Client: Which surface does this 83-residue minibinder cover on CarD, the RNA polymerase-binding transcription factor from the Terrabacteria group?

The target sequence is MFKVGDKVVYPMHGAGVIEAIEEREVLGKKRKYYILRLPLGDMKVMIPLESEQAVGLREVIDEKEIQEVIKILKEPRSNGSGNWNRRYRANLEKMRSGNIYQLAEVVGNLSRREHDQGLSTGERKMLENARQMLISELALARNAEKNQVENMLEKLLA

The starting binder is QYLSEELSNILNKVFEKAFKKLKKKGKKKGKSDEDIAIEAAIIVLDAAEKLGLPSDLVIFFGSSKKNKKKKYFIKIQLVYFEQ

The predicted pose of the binder on its target:
Amino acid sequence: MFKVGDKVVYPMHGAGVIEAIEEREVLGKKRKYYILRLPLGDMKVMIPLESEQAVGLREVIDEKEIQEVIKILKEPRSNGSGNWNRRYRANLEKMRSGNIYQLAEVVGNLSRREHDQGLSTGERKMLENARQMLISELALARNAEKNQVENMLEKLLA
Amino acid sequence: QYLSEELSNILNKVFEKAFKKLKKKGKKKGKSDEDIAIEAAIIVLDAAEKLGLPSDLVIFFGSSKKNKKKKYFIKIQLVYFEQ
């Protein structure tokens, strides 16, 4: 159960802040909703409290976890083998998991592939989405500006 | 994932009508466009339930700038059909 002010992640949509918890009557039934502000895309989201686990909401990571993300981004990783469809689906599953470490793996692997071989249009879109989700969570977790996190990532992936 | 295009259009029309009506009232009370959008979304949830949609809907509020005006829209996601 989250409270107003909590920093959370909505998998595939990025990190944000619970701005309010609203109770409203819908067809005679009282229901509670989180109002979540997602800076990525400049959106607000109204989520039923009962759907918290189903949508996969979680708290943003702490500093220890951030250091592990940084470690993952620094380490060389092998490019996946197999056909394009299998690699694409594997990356998408990692992004959908809500696991920050798997997200960091996707960012690292696709960034290196872009440098070494280039990316397909689909892979380029995937990398940009994965980067933005990672940046949104890291920035929020550290109370840092988006561009500061972007610069850090560029150095780590260079 | 998201609703069909036809249902989305119907519910966005409900949202737009509710938003305009509530905005006129909200200006006198000092409500922000965001607060007004949340109230309009409640009306959309009521309409969605009357149309037989599940009660577990996630509503995304977006805005776009078109012809120098900020325009609000909604996207609706079904919780239990995402995966």

Consultant: It covers several CarD strands, with adjoining loops and a short helical stretch. The surface mixes nonpolar and aromatic residues, such as Y10, V26, L27 and M46, with the basic R24, R31 and K44. The binder's second helix lies across it, and its first strand pairs with the target backbone at K44 and M46. All structures and binding effects here are computed, and none is measured. Each trial is compared with the parent, the best design up to that point.

Client: What does I59K do in the binder's first strand?

Consultant: It brings a large predicted loss. I59 makes a backbone hydrogen bond with target M46, whereas the lysine variant cannot be placed reliably on CarD. Lysine has the same backbone groups, so the cause may be indirect: a branched, nonpolar side chain could help hold the strand in shape.

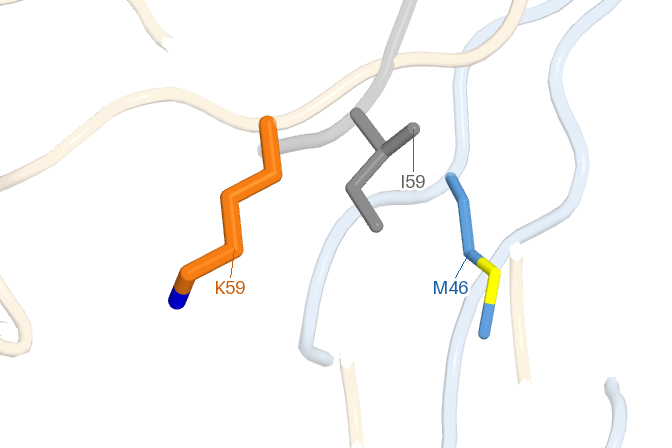
I59K laid onto the parent's pose near M46, with the old side chain gray, the new one orange and target residues blue. Only one of the repeated predictions is pictured each time, with dashes for its possible hydrogen bonds; the text follows the consensus of the predictions, so the two can differ.

Client: What about S55A, in the loop before that strand?

Consultant: It scores level with the parent. Serine hydrogen-bonds to target R31, while alanine only grazes it. The hydroxyl seems dispensable, and the parent stays.

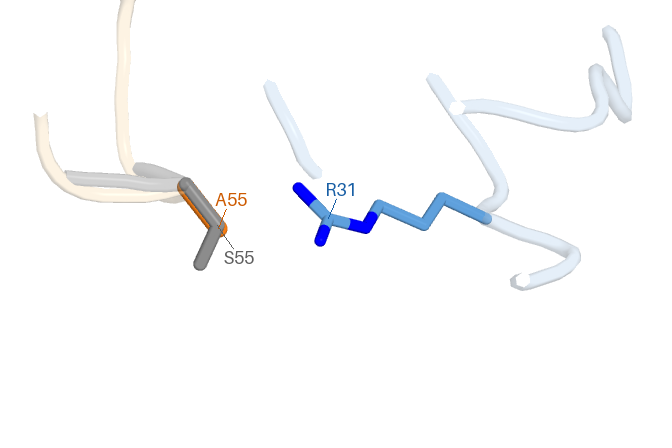
S55A beside target R31.

Client: How does F61D fare in the first strand?

Consultant: It is a far poorer predicted binder. F61 rests against target K44 and M46 and bonds to the K44 backbone. With aspartate, no dependable pose emerges. A short, charged group probably makes a poor cover for methionine, even with a lysine nearby.

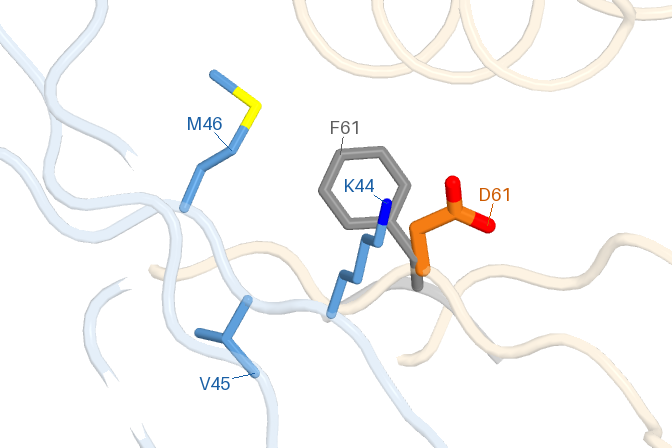
F61D with target K44, V45 and M46.

Client: And E39D, in the second helix?

Consultant: That is a predicted gain. E39 has no lasting contact with CarD, but D39 forms a salt bridge with target R24. The charge is unchanged, so the shorter side chain presumably holds its carboxylate in a better place. E39D is carried forward in the new parent.

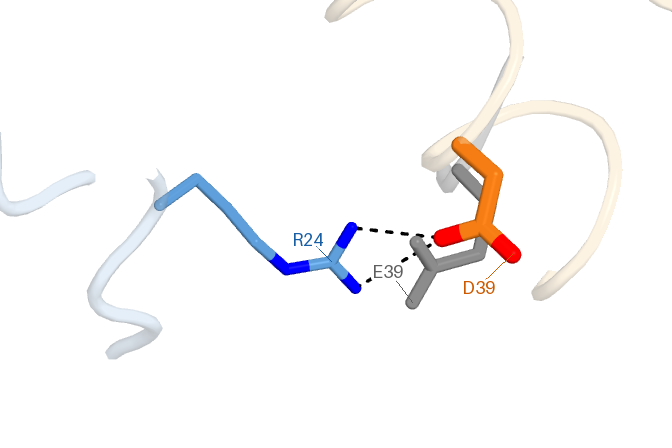
E39D and target R24.

Client: What happens with V79T, near the binder's C-terminus?

Consultant: The score is essentially unchanged. Valine touches target S51 and V55, and the similarly shaped but more polar threonine keeps only S51. The V55 contact appears to matter little, and the substitution is not kept.

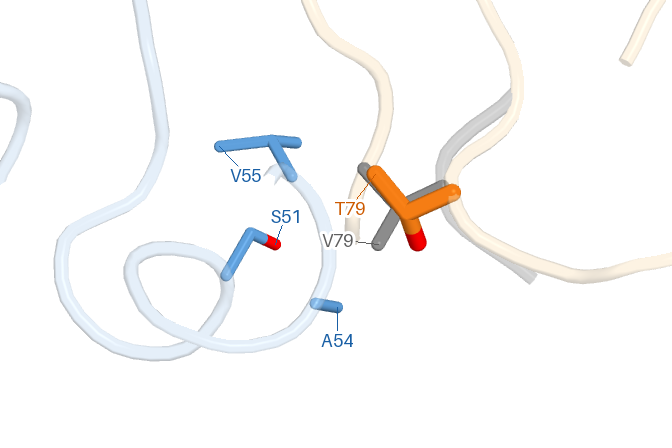
V79T near target S51, A54 and V55.

Client: How does F60Y compare, in the first strand?

Consultant: It scores far below the parent. F60 nestles among target Y10, H13, M43 and V45. Tyrosine retains all four and adds hydrogen bonds to Y10 and H13, so the contacts alone do not explain the loss. Perhaps fitting the hydroxyl and stripping away its water costs more than those bonds return.

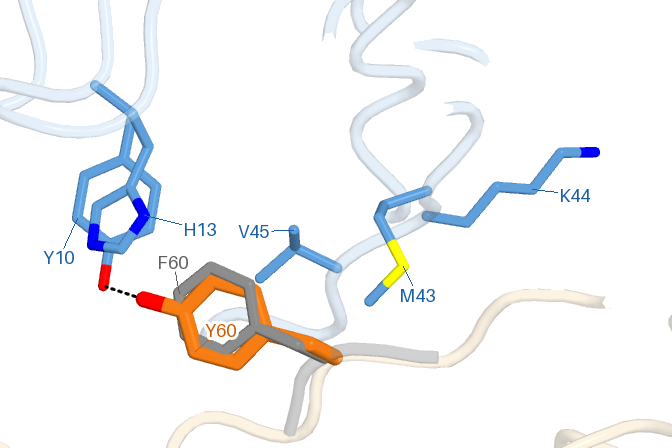
F60Y among target Y10, H13, M43, K44 and V45.

Client: What does Y2R do at the N-terminus?

Consultant: It gives neither a predicted gain nor a loss. Tyrosine only brushes target H13, and arginine finds no regular partner, as expected of a peripheral position. The parent stands.

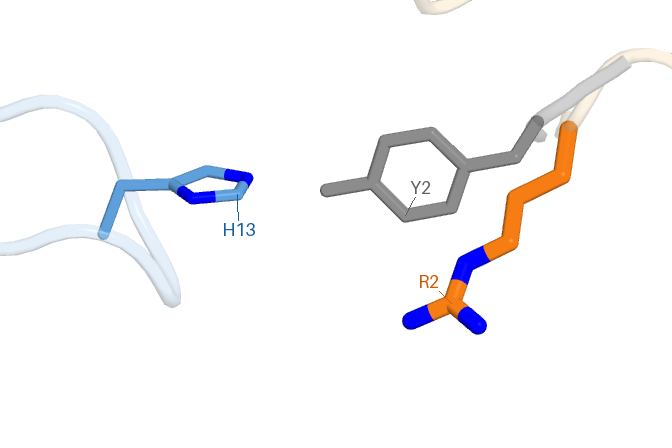
Y2R near target H13.

Client: And D56Y, in the loop before the first strand?

Consultant: It is markedly inferior by the score. D56 sits near the like-charged target E50, and tyrosine replaces that pairing with a packing contact. Binder Y2 also gains a hydrogen bond to H13, while binder I42 and F81 reach M46 and E50, respectively. None of this accounts for the loss, though aspartate may support the shape of its own loop.

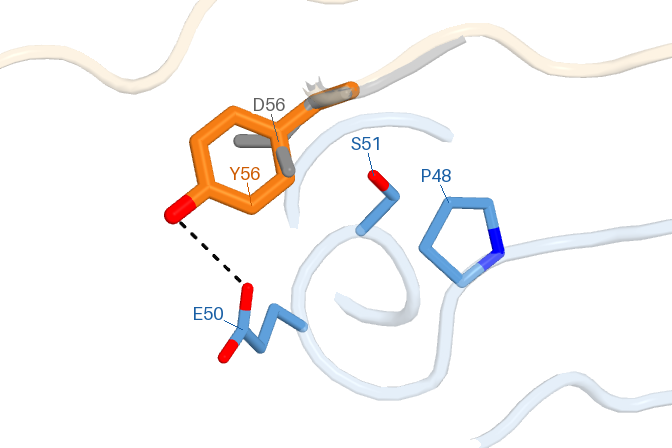
D56Y beside target P48, E50 and S51.

Client: What comes of I42A, in the second helix?

Consultant: It scores about the same as the parent, which stays. Alanine still touches target R24, as isoleucine does, and binder D35 now lies near the like-charged target E22. In this parent, the bulk of isoleucine seems unnecessary.

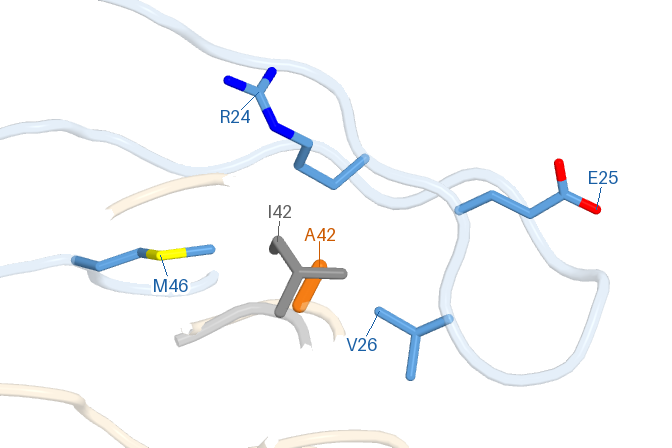
I42A with target R24, E25, V26 and M46.

Client: What about F61Y?

Consultant: The variant is a poorer predicted binder. Tyrosine preserves the backbone bond to target K44 and the packing against K44 and M46. However, binder I38 loses target I35, and binder V58 loses target I47. The added hydroxyl may nudge the neighbouring surfaces apart.

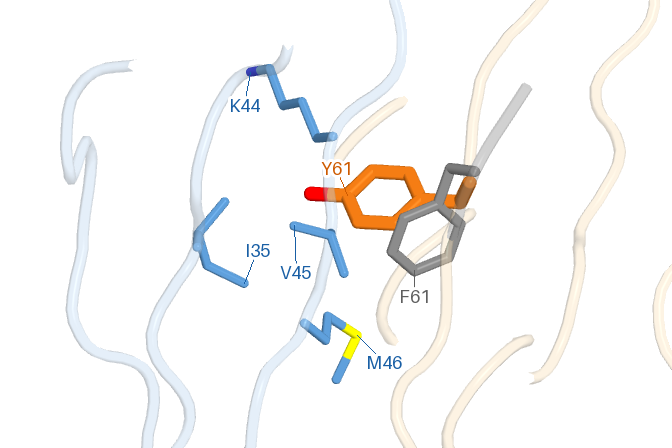
F61Y with target I35, K44, V45 and M46.

Client: And F61P?

Consultant: The predicted loss is large. Proline only skims target M43 and K44, the backbone bond to K44 disappears, and binder V58 loses I47. Binder D35 gains a salt bridge to K44, and binder I38 and I59 settle against M46, without making up the difference. Proline lacks an amide hydrogen and fits strands poorly, which probably disrupts the pairing.

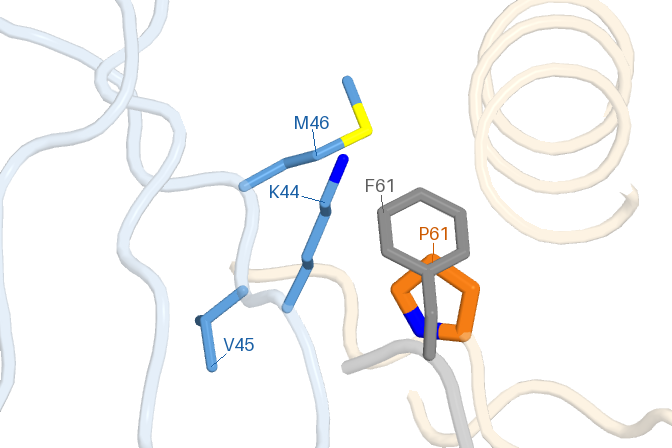
F61P beside target K44, V45 and M46.

Client: How does E34G do in the second helix?

Consultant: It is on a par with the parent by the score. Glutamate lies against target K44 and forms a salt bridge with it, while glycine hardly reaches it. That bridge evidently adds little, perhaps because water competes for both charges. E34 stays.

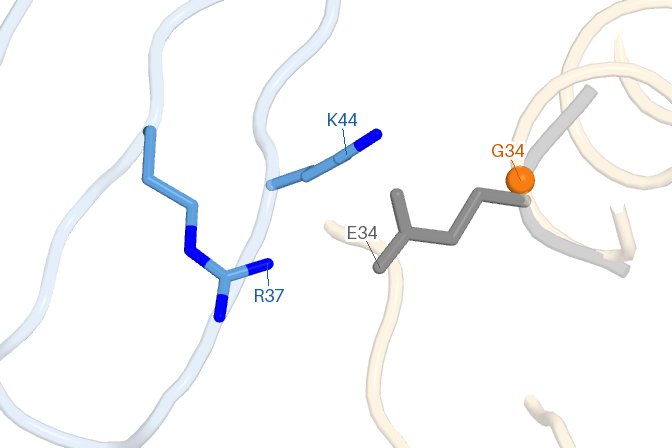
E34G near target R37 and K44.

Client: What does Y80E change, in the C-terminal loop?

Consultant: The score hardly moves. Neither side chain engages CarD consistently, so trading a ring for a charge has little to act on. It is not carried forward.

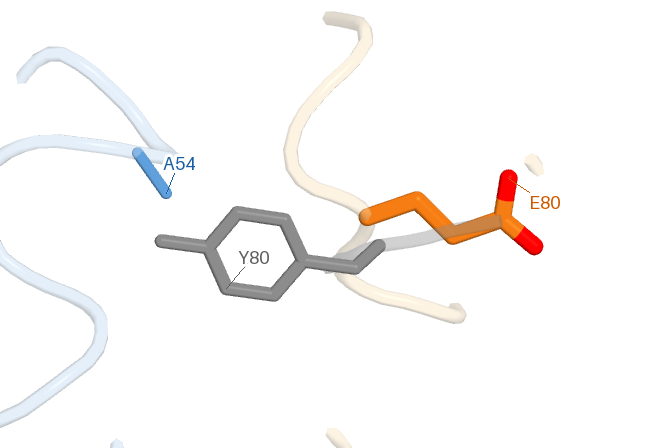
Y80E near target A54.

Client: And Q77R, in the second strand?

Consultant: It scores alongside the parent, which remains. Glutamine hydrogen-bonds to target Y10, whereas arginine makes only glancing contact with Y10 and H13. This bond also looks optional.

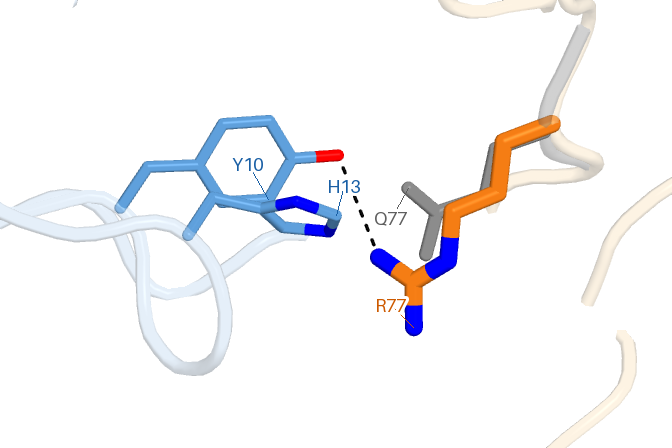
Q77R with target Y10 and H13.

Client: How does F61I turn out?

Consultant: It is superior by the score. Isoleucine gives up phenylalanine's packing against target K44 but keeps the backbone bond there and the contact with M46. Binder I38 and I42 now reach M46 too. A compact, branched, nonpolar side chain suits a strand and may leave room for the helix to close around the methionine. The parent becomes E39D+F61I.

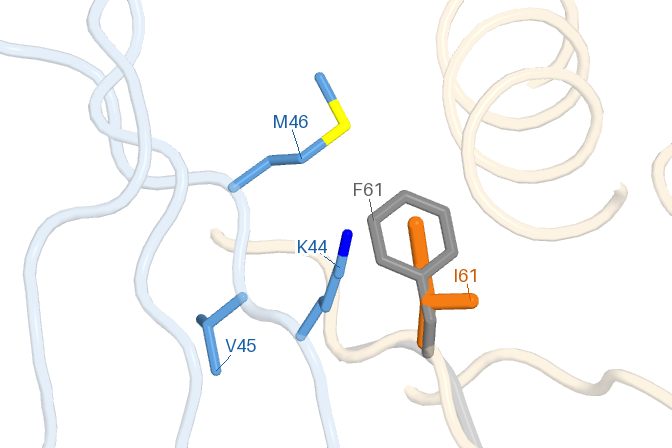
F61I with target K44, V45 and M46.

Client: What about D46K, in the second helix?

Consultant: It is an equally good predicted binder, and is not adopted. Aspartate touches target L27 and hydrogen-bonds to its backbone. Lysine loses the bond but lies along V26 and L27, while binder L45 loses V26. Its long hydrocarbon stem may compensate for the missing contacts.

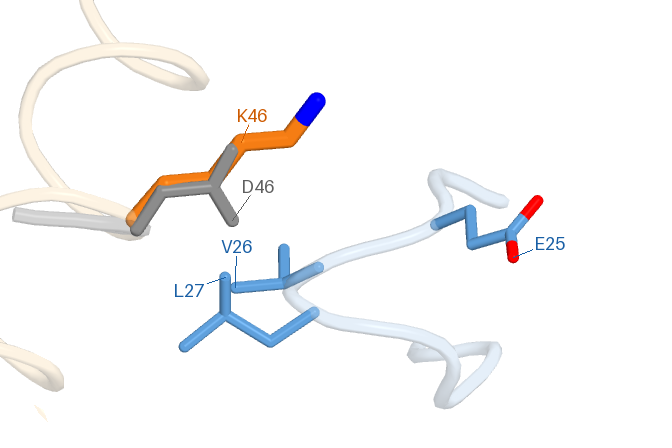
D46K beside target E25, V26 and L27.

Client: What does E5D do in the first helix?

Consultant: The prediction is flat, so the parent stays. Neither acid has a stable contact with CarD, and shortening the side chain brings no partner within reach.

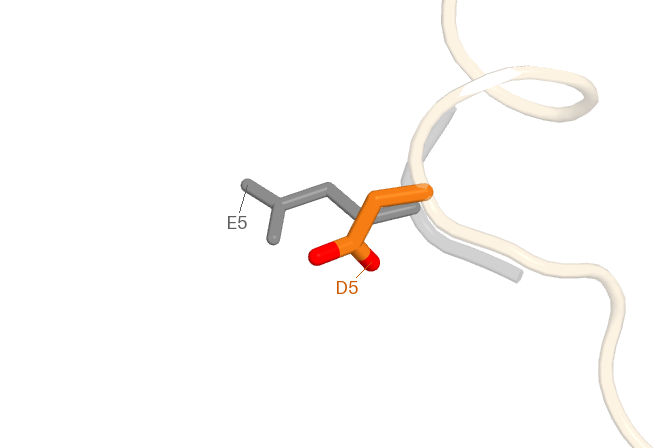
E5D, with no target residue close enough to be drawn.

Client: And I42L, in the second helix?

Consultant: It scores below the parent. Leucine contacts target R24 and M46 just as isoleucine does, but binder K50 loses L27. Binder D56 comes near the like-charged target E50, and binder S55 gains a hydrogen bond to R31. Since alanine is tolerated in an earlier parent, leucine's different branching may be shifting the helix, though the contacts do not settle this.

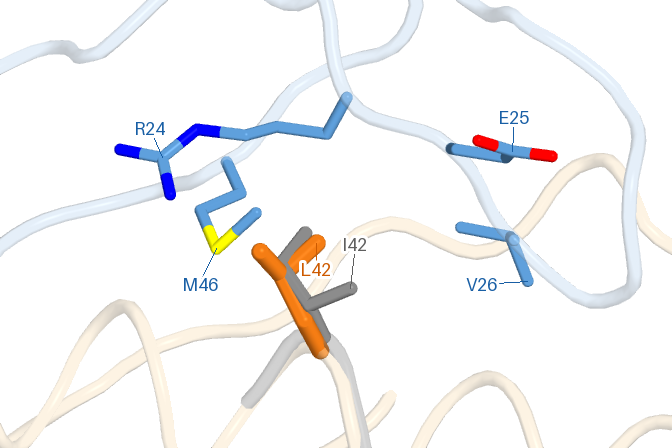
I42L with target R24, E25, V26 and M46.

Client: Which design is best overall?

Consultant: E39D+F61I, a far better predicted binder than the start, with a confidently modelled interface.

Its sequence is QYLSEELSNILNKVFEKAFKKLKKKGKKKGKSDEDIAIDAAIIVLDAAEKLGLPSDLVIFIGSSKKNKKKKYFIKIQLVYFEQ

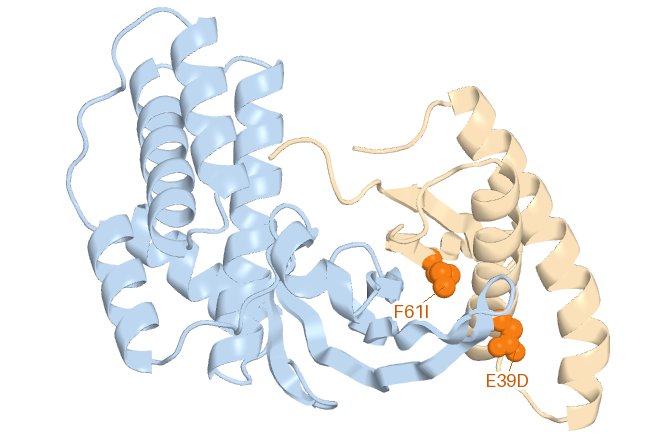
The final complex, with CarD pale blue, the binder pale orange and the E39D and F61I side chains as orange spheres.

Client: So what does this target want from a binder?

Consultant: The predictions favor a nonpolar strand paired with the backbone of target K44 and M46. That means isoleucine at binder position 59, phenylalanine at 60 among target Y10, H13, M43 and V45, and isoleucine at 61 against M46. On the second helix, they favor aspartate at 39 to meet target R24, with I38 and I42 helping to cover M46. Binder L45, E49 and V58 also make contacts, but no trial tests them.

The substitutions tried at binder positions 2, 5, 34, 46, 55, 77, 79 and 80 are tolerated, as is alanine at 42 before F61I is present. The predictions argue against lysine at 59, tyrosine at 56 or 60, leucine at 42, and aspartate, proline or tyrosine at 61. They favor a close nonpolar fit along the paired strand over extra polar groups there.